The target is an L,D-transpeptidase family protein from Verrucomicrobiaceae, and the binder is a 67-residue minibinder.

Target sequence: MVKKAFAACVITLVAVLTWANWPGTPLPTGVNADRVVVVKSSRELILFRESKVLKRYRVSLGRVPIGPKEREGDGKTPEGVYRITEHKRDSTCHLALRISYPGAKDIQRAKAAGVSPGSDIMVHGIRNGWGFLGRSHRFTDWTAGCVAVTNPEIREILSAVPVGTVIEIRE
Starting binder sequence: DEEEEEEEVIEELAELSEKLYQEIKEARRRRDDDGDDDNDEGNAAIMFLSFIARVLLLSIAIYLLAQ

Backbone model:
Amino acid sequence: MVKKAFAACVITLVAVLTWANWPGTPLPTGVNADRVVVVKSSRELILFRESKVLKRYRVSLGRVPIGPKEREGDGKTPEGVYRITEHKRDSTCHLALRISYPGAKDIQRAKAAGVSPGSDIMVHGIRNGWGFLGRSHRFTDWTAGCVAVTNPEIREILSAVPVGTVIEIRE
Amino acid sequence: DEEEEEEEVIEELAELSEKLYQEIKEARRRRDDDGDDDNDEGNAAIMFLSFIARVLLLSIAIYLLAQ
């Protein structure tokens, strides 16, 4: 009977990893997004073009996923309207898009509280060497405030979202 | 007996899953003290432990349903 319990674990592991790495429907080639929306309550990143949804992605957020980021180290994902400022191809989380956090409102709030607002908020993939987890990264909110997707997903998003694109992060 | 051994294995797996969950909570608390937003890549352990805990819980559920 210990052999049956072991077999269940192996079968489950294989099933989860197969699902986690199963290819999704690709974004059409040659189409760029003109707006990105992150909806924290539903754990979605949504690419738009001319008010139409191009694709939705499920995401992981900061380890404290409720409320806007207020200070460095709080584990919260920002809320607000930002812009993509940089494509990073040398990320330790595969690929990344940097956003314009902290914005003016974030800086003002942090200054009033006497703290640093933090920096380096990105949309990125999975930590290098751990990409095999695929969609299973979504079992928890694990970042320090960034928005995480799978490695195939960040490759697709980076190719479709130009620097300067508006990104809105909301509850 | 065989049924008793299975219950012990299931209880051990459930206890391991709970222990992993507590370790995830503790690791999250320690990262608050380090305070670096660009350090998302440095927290693969939380992600991996959550994966293992979920696989263990699903394995227990599947095993019990197959009985």

Nobody has measured binding here: every structure, contact and effect below is computed by a structure prediction model.

Problem: The starting design is the best design so far. A mutant carries three replacements in the binder: aspartate 36 to serine, isoleucine 46 to histidine and serine 59 to leucine. Asp36, in the loop, only grazes the target's Glu72 and Ala144. On helix 2, Ile46 packs against the target's Trp142, while Ser59 packs on Cys9 and hydrogen-bonds to Thr12. Do these replacements make the predicted binder–target association less stable?

Solution: Yes, the association is predicted to become less stable, and the starting design stays the best. The model no longer settles on a pose, so there are no new contacts to read. One possible reason is that histidine, more polar than isoleucine, suits Trp142 less well, but the three replacements are not separated.

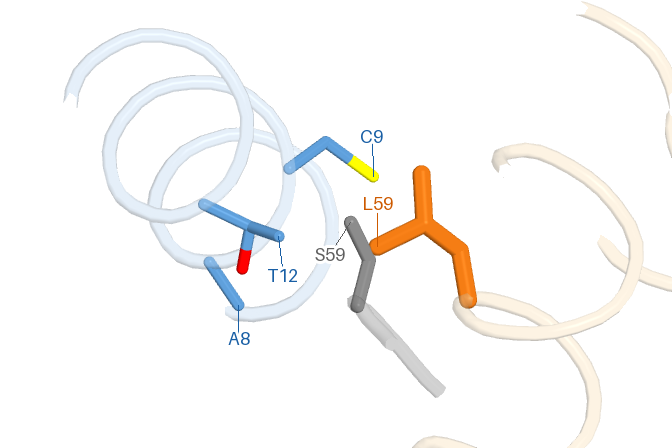
Serine 59 to leucine in the binder, near the target's Ala8, Cys9 and Thr12, with the old side chain gray, the new one orange and the target's residues blue. Here and below, any dashes link polar atoms that lie close in one sampled model; the discussion ignores those that don't recur across predictions.

Problem: The next mutant changes phenylalanine 51 to threonine and tyrosine 63 to arginine, both on the binder's helix 2. Phe51 packs against five target residues: Leu13, Val16, Leu17, Leu133 and Ser136. Tyr63 packs on the target's Lys4 and Ala5. What does this pair do to the binder's predicted affinity for the target?

Solution: Lowers it, so the starting design still leads. The model finds no pose it trusts. Threonine is much smaller than phenylalanine and probably cannot fill the same greasy pocket, though the change at 63 may also contribute.

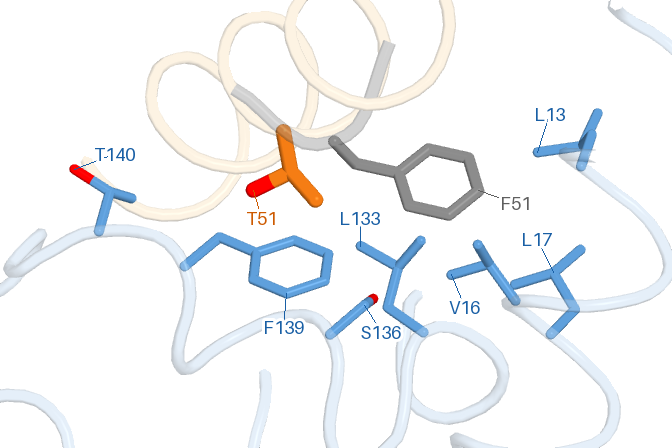
Phenylalanine 51 to threonine in the binder, facing the target's Leu13, Val16, Leu17 and Leu133.

Problem: Now asparagine 43 to glycine is paired with serine 50 to leucine, again on the binder's helix 2. Asn43 brushes the target's Trp142, and Ser50 packs on the target's Thr140. Tell me what the pair does to predicted affinity for the target.

Solution: Lowers it, and the mutant is set aside. Once more the binder has no reliable placement. Leucine is bulkier than serine and may crowd the spot beside Thr140, but glycine at 43 could equally be at fault.

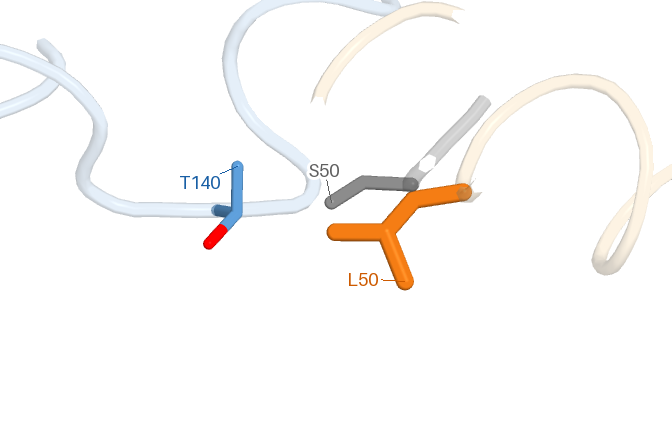
Serine 50 to leucine in the binder, beside the target's Thr140.

Problem: Three acidic residues change together: glutamate 2 to glutamine, glutamate 6 to valine and glutamate 41 to aspartate. Glu2 and Glu6, on the binder's helix 1, both pack on the target's Met1. Glu41, on helix 2, lightly touches the target's Arg127. Do these replacements make the predicted association less stable?

Solution: No, predicted stability is about the same, and the starting design is kept. Asp41 gains a salt bridge with the target's Arg127 and a hydrogen bond to Thr92, and its backbone also hydrogen-bonds to Arg127. Yet Gln2 and Val6 hold no steady contact, and the binder's Arg28 loses its hydrogen bonds to Thr140 and the backbone of Asp141. The gains and losses may roughly cancel.

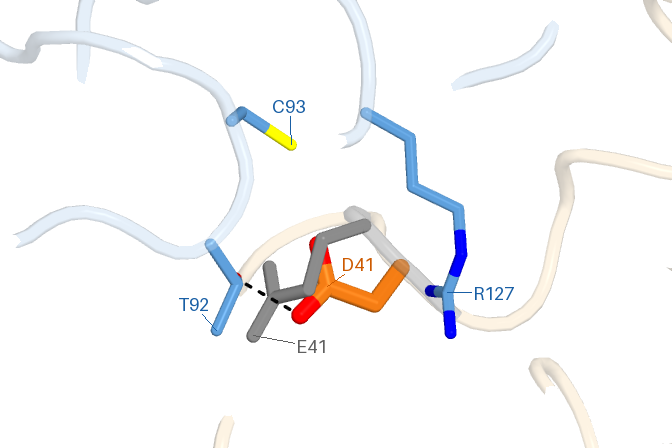
Glutamate 41 to aspartate in the binder, near the target's Thr92, Cys93 and Arg127.

Problem: A mutant combines aspartate 37 to tyrosine, in the binder's loop, with leucine 58 to methionine, on helix 2. Asp37 barely meets the target's Ala144, and Leu58 makes light contact with the target's Thr12 and Val16. What does this pair do to the binder's predicted affinity?

Solution: Nothing meaningful; predicted affinity holds steady, and the starting design remains the reference. Tyr37 still only grazes Ala144, while Met58 packs on Val16. Leucine and methionine are both greasy and similar in size, which may be why so little changes.

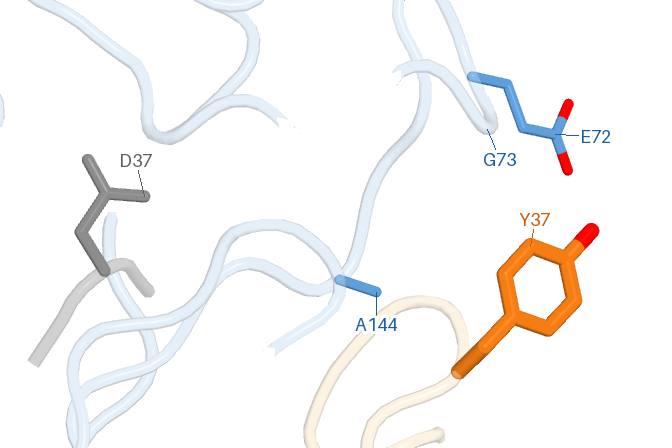
Aspartate 37 to tyrosine in the binder, near the target's Glu72, Gly73 and Ala144.

Problem: Next come glutamate 2 to tryptophan, near the start of the binder's helix 1, and aspartate 40 to histidine, at the start of helix 2. Glu2 packs on the target's Met1; Asp40 has no steady contact with the target. Tell me what the two replacements do to predicted affinity.

Solution: Leave it unchanged, as far as the model can tell, and the starting design carries on. Neither Trp2 nor His40 holds a steady contact. The whole pose shifts: the binder's Met47 now packs on the target's Trp130, but its Asp32 loses the salt bridge with Arg63. These changes may offset each other.

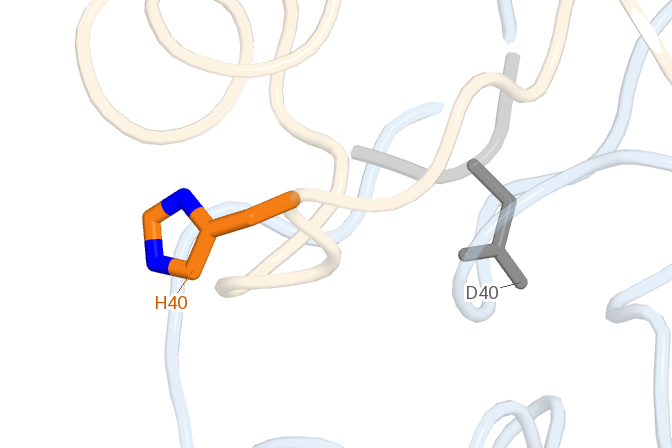
Aspartate 40 to histidine in the binder, with no target residue close enough to be drawn.

Problem: The binder's Asp32, on helix 1, forms a salt bridge with the target's Arg63. Ser59, on helix 2, packs on the target's Cys9 and hydrogen-bonds to Thr12. A mutant takes aspartate 32 to valine and serine 59 to threonine. Does it make the predicted association less stable?

Solution: No, the association is predicted to become more stable, and this mutant becomes the best design so far. Val32 lightly touches the target's Arg63, Gly73 and Asp74. Thr59 gives up the hydrogen bond but packs on Ala8 and Cys9, and the binder's Arg28 gains a hydrogen bond to the backbone of Arg63. Threonine's extra methyl group probably suits Ala8 and Cys9, though the credit cannot be divided.

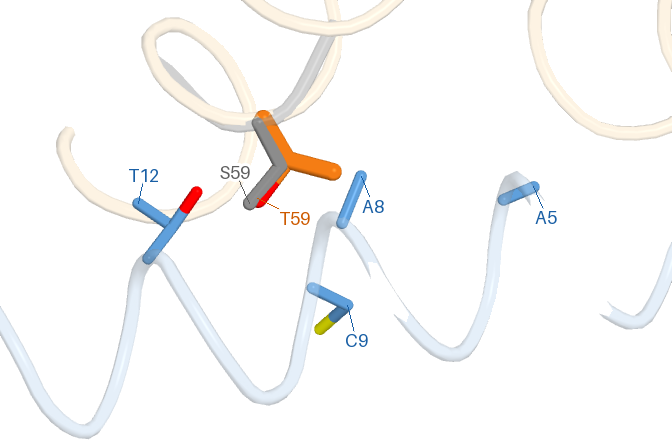
Serine 59 to threonine in the binder, near the target's Ala5, Ala8, Cys9 and Thr12.

Problem: Two methionines are tried on the new best design: valine 9 to methionine on helix 1 and arginine 54 to methionine on helix 2. The binder's Val9 skims the target's Val2 and Ala5, and its Arg54 packs on the target's Phe139. What does the pair do to the binder's predicted affinity?

Solution: Lowers it, so the best design so far is unchanged. The model gives no dependable pose. Methionine can normally pack on greasy neighbors, so the old contacts do not explain the drop.

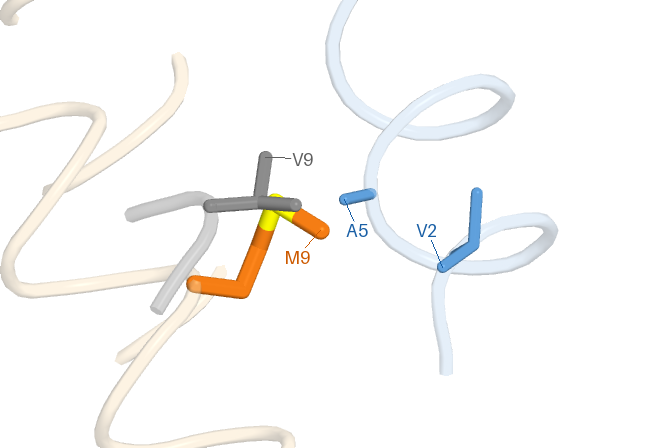
Valine 9 to methionine in the binder, near the target's Val2 and Ala5.

Problem: Glutamate 5 to serine, on the binder's helix 1, is joined by leucine 58 to glutamine, on helix 2. Glu5 just reaches the target's Val2, and Leu58 lightly touches the target's Thr12 and Val16. Tell me what these replacements do to predicted affinity.

Solution: Lower it by a large margin; the mutant is dropped. No trustworthy placement remains. Glutamine's polar side chain is probably a poor neighbor for Val16, but serine 5 arrives with it and cannot be cleared.

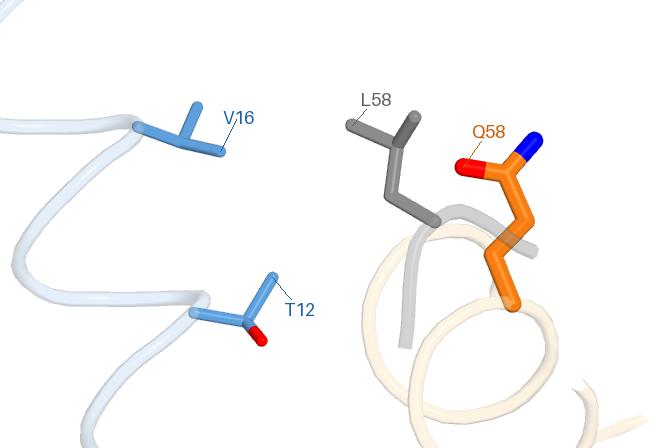
Leucine 58 to glutamine in the binder, near the target's Thr12 and Val16.

Problem: Aspartate 34 to asparagine is combined with asparagine 43 to glutamate. Asp34, on the binder's helix 1, has no steady contact, while Asn43, on helix 2, packs on the target's Trp142. Does this mutant make the predicted association less stable?

Solution: Yes, it is predicted to be less stable, and the best design so far stays in place. Asn34 remains without contact and Glu43 still packs on Trp142. Elsewhere, the binder's Asp38 loses a hydrogen bond to the target's His124 and its packing on His124 and Thr143, which may account for the drop.

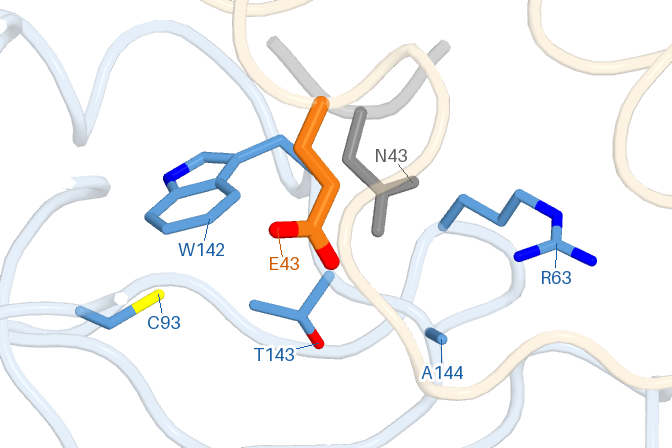
Asparagine 43 to glutamate in the binder, near the target's Arg63, Trp142, Thr143 and Ala144.

Problem: This mutant makes three replacements: arginine 31 to lysine, asparagine 39 to histidine and valine 55 to aspartate. The binder's Arg31, on helix 1, barely reaches the target's Gly73. Asn39, in the loop, packs on Thr92, and its backbone hydrogen-bonds to Arg127. Val55, on helix 2, packs on the target's Leu13 and Val16. What do they do to predicted affinity?

Solution: Lower it sharply, and nothing is carried forward. The predicted pose falls apart. The likeliest culprit is Asp55, which places a charge against two greasy residues, although the trio is never split up.

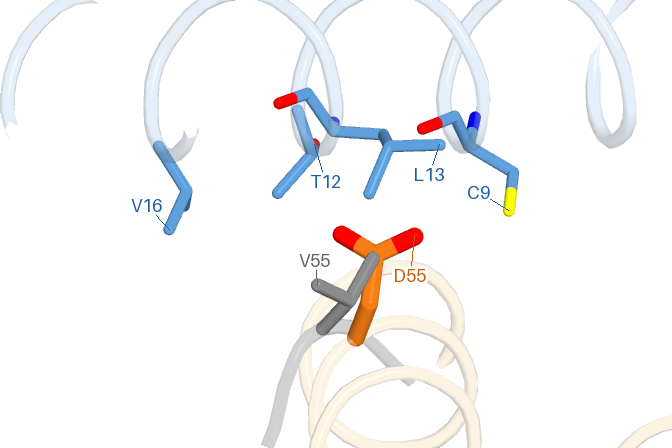
Valine 55 to aspartate in the binder, near the target's Cys9, Thr12, Leu13 and Val16.

Problem: On the binder's helix 1, glutamate 6 to isoleucine is paired with aspartate 34 to asparagine. Glu6 packs on the target's Met1 and Val2; Asp34 has no steady contact. Tell me what this pair does to predicted affinity for the target.

Solution: Lowers it, and by a lot, so the mutant goes no further. The model offers no firm pose. Isoleucine might be expected to sit well beside Met1 and Val2, so the contacts leave this result unexplained.

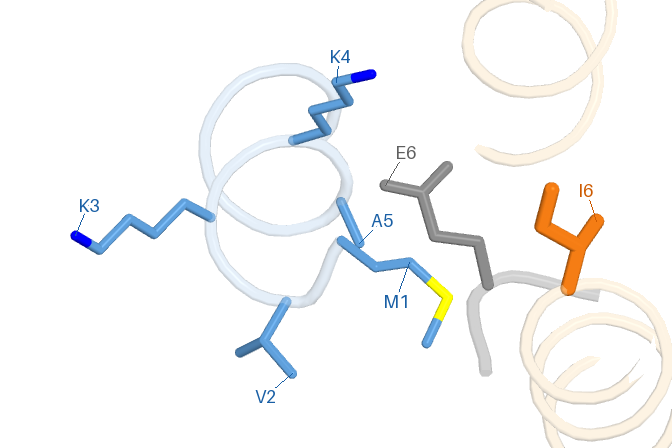
Glutamate 6 to isoleucine in the binder, near the target's Met1, Val2, Lys3 and Lys4.

Problem: Two helix 2 positions change: isoleucine 46 to tyrosine and leucine 58 to lysine. The binder's Ile46 packs on the target's Trp142, and its Leu58 lightly touches the target's Thr12 and Val16. Do these replacements make the predicted association less stable?

Solution: Yes, much less stable by prediction, and the best design so far holds its place. The binder is left without a convincing pose. Lysine's charge is probably unwelcome next to Val16, but tyrosine 46 may share the blame.

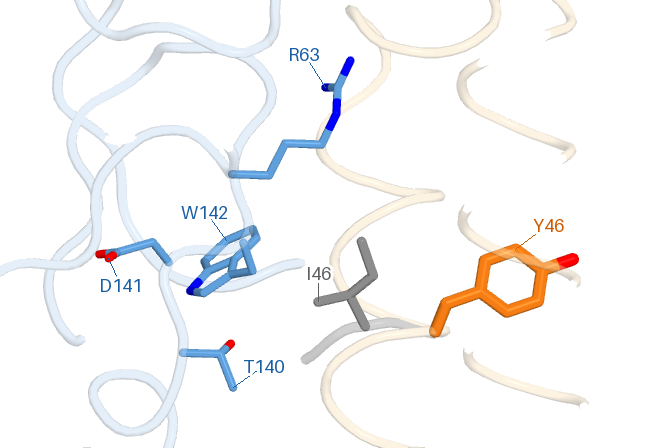
Isoleucine 46 to tyrosine in the binder, near the target's Arg63, Thr140, Asp141 and Trp142.

Problem: Asparagine 43 to glutamate returns, this time with serine 50 to alanine. Both sit on the binder's helix 2, where Asn43 packs on the target's Trp142 and Ser50 on its Thr140. What does this mutant do to the binder's predicted affinity?

Solution: Lowers it, so neither replacement is kept. Even so, Glu43 packs on Trp142 and Thr143 and hydrogen-bonds to the backbone of Ala144, while Ala50 packs on Phe139 and Thr140. The local contacts look at least as full as before and do not explain the loss.

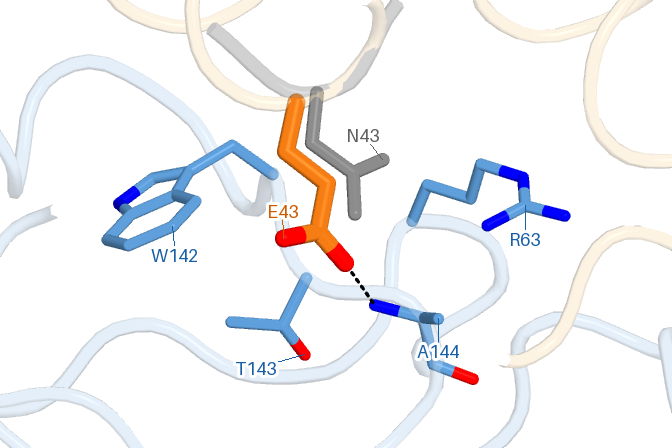
Asparagine 43 to glutamate in the binder, near the target's Arg63, Trp142, Thr143 and Ala144.

Problem: A further mutant has glutamate 6 to leucine on the binder's helix 1 and leucine 58 to aspartate on helix 2. Glu6 packs on the target's Met1 and Val2, and Leu58 lightly meets the target's Thr12 and Val16. Tell me what the two do to predicted affinity.

Solution: Lower it heavily; the best design so far is untouched. The model cannot commit to a pose. A negative charge at 58, close to Val16, is a plausible cause, but leucine 6 changes at the same time.

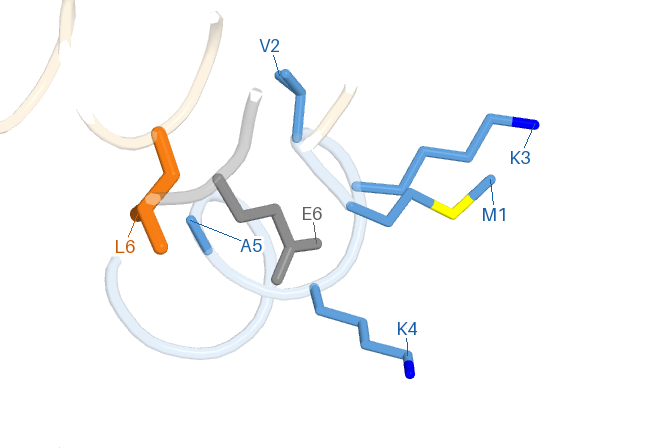
Glutamate 6 to leucine in the binder, near the target's Met1, Val2, Lys3 and Lys4.

Problem: Glutamate 6 to isoleucine is tried again, now beside phenylalanine 48 to leucine. On the binder's helix 1, Glu6 packs on the target's Met1 and Val2; on helix 2, Phe48 packs on the target's Trp130. Does this pair make the predicted association less stable?

Solution: Yes, the prediction is for a less stable association, and the mutant is discarded. No clear pose emerges. Leucine lacks the aromatic ring that phenylalanine sets against Trp130, which may matter, though isoleucine 6 clouds the reading.

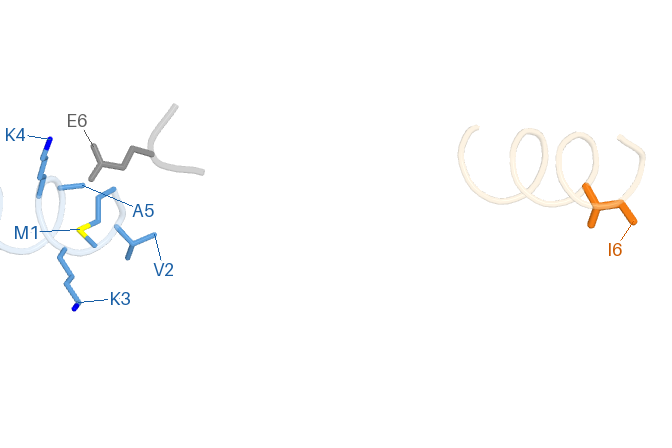
Glutamate 6 to isoleucine in the binder, near the target's Met1, Val2, Lys3 and Lys4.

Problem: Arginine 28 to lysine, on the binder's helix 1, is combined with serine 50 to alanine, on helix 2. Arg28 hydrogen-bonds to the target's Thr140 and to the backbones of Arg63 and Asp141. Ser50 packs on the target's Thr140. What does the pair do to predicted affinity?

Solution: Raises it, and this mutant becomes the best design so far. Lys28 keeps the hydrogen bonds to Thr140 and the backbone of Asp141 and packs on Arg63. Ala50 packs on Phe139 and Thr140, as it does in the losing mutant with glutamate 43, so those contacts alone do not explain the gain. Lysine keeps the positive charge, which may help preserve the bonds at 28.

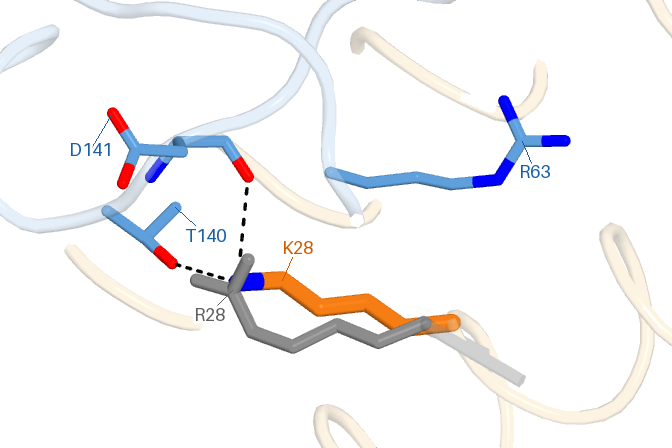
Arginine 28 to lysine in the binder, near the target's Arg63, Thr140 and Asp141.

Problem: Three replacements are added to that design: arginine 31 to leucine, aspartate 40 to proline and asparagine 43 to glutamate. The binder's Arg31 barely touches the target's Gly73. Asp40 hydrogen-bonds to Thr92 and packs on Arg127, and Asn43 packs on Trp142 and Thr143. Tell me what the three do to predicted affinity for the target.

Solution: Raise it by a large margin, making this mutant the best design so far. Glu43 forms salt bridges with the target's Arg63 and Arg127 and still packs on Trp142. Leu31 packs on Arg63, and Pro40 keeps Arg127 but loses Thr92. The binder's Asp37 gains a hydrogen bond to the backbone of Gly73, while Met47 gives up Trp130 and His137. Opposite charges at 43 probably help, but the three replacements share the credit.

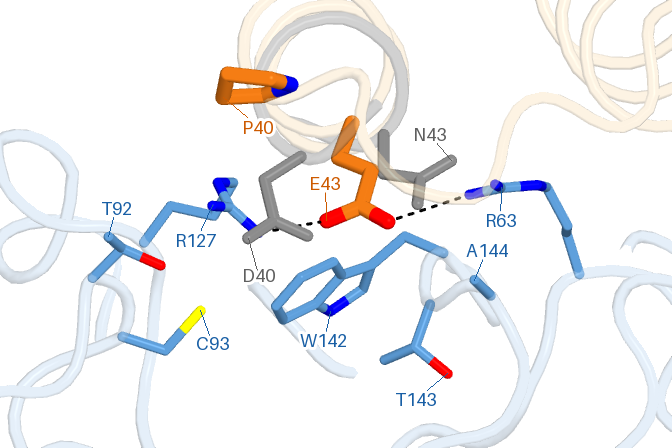
Asparagine 43 to glutamate and aspartate 40 to proline in the binder, near the target's Arg63, Thr92, Arg127 and Trp142.

That last mutant is the best design overall, with a predicted affinity far above that of the starting design.

Final binder sequence: DEEEEEEEVIEELAELSEKLYQEIKEAKRRLVDDGDDDNPEGEAAIMFLAFIARVLLLTIAIYLLAQ

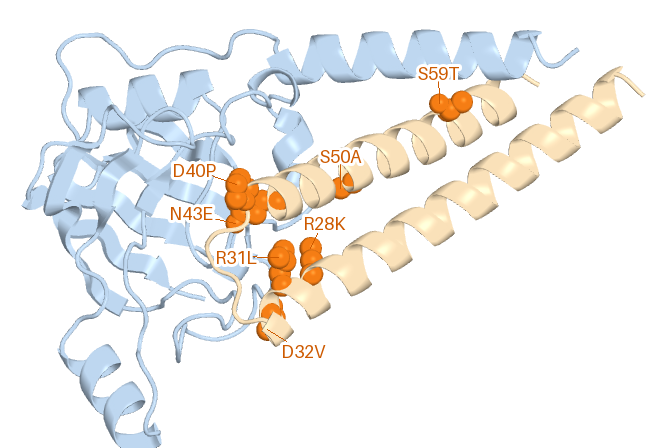
The whole final complex, with the target pale blue, the binder pale orange and the side chains that differ from the start shown as orange spheres.

What does this target want from a binder? The predictions favor a greasy face on helix 2. Phe51 sits at its center, against the target's Leu13, Val16, Leu17 and Leu133, and wants a large, nonpolar side chain. Met47, Phe48 and Ile46 cover the target's Trp130 and Trp142 and also look best left greasy. Val55 and Leu58 extend this face toward Val16 and Thr12. Methionine is tolerated at 58, while every mutant with a polar or charged residue at 55 or 58 falls far behind, always in company with other changes.

Positions 50 and 59 seem to want small side chains: alanine and threonine appear in winning mutants, leucine only in losing ones. Alanine 50 also appears in a losing mutant, so its partners matter.

Around the target's Arg63 and Arg127, the predictions favor a negative charge at 43, but only in the final setting, since glutamate there loses twice before. Lysine at 28 serves the nearby Thr140 and Asp141. At the edge, positions 2 and 37 accept changes with little effect. Position 6 stays unresolved: valine is neutral in one mutant, while isoleucine and leucine appear only in losing ones. The safest course is to avoid polar or charged residues on the greasy face, and to test paired replacements singly before trusting either.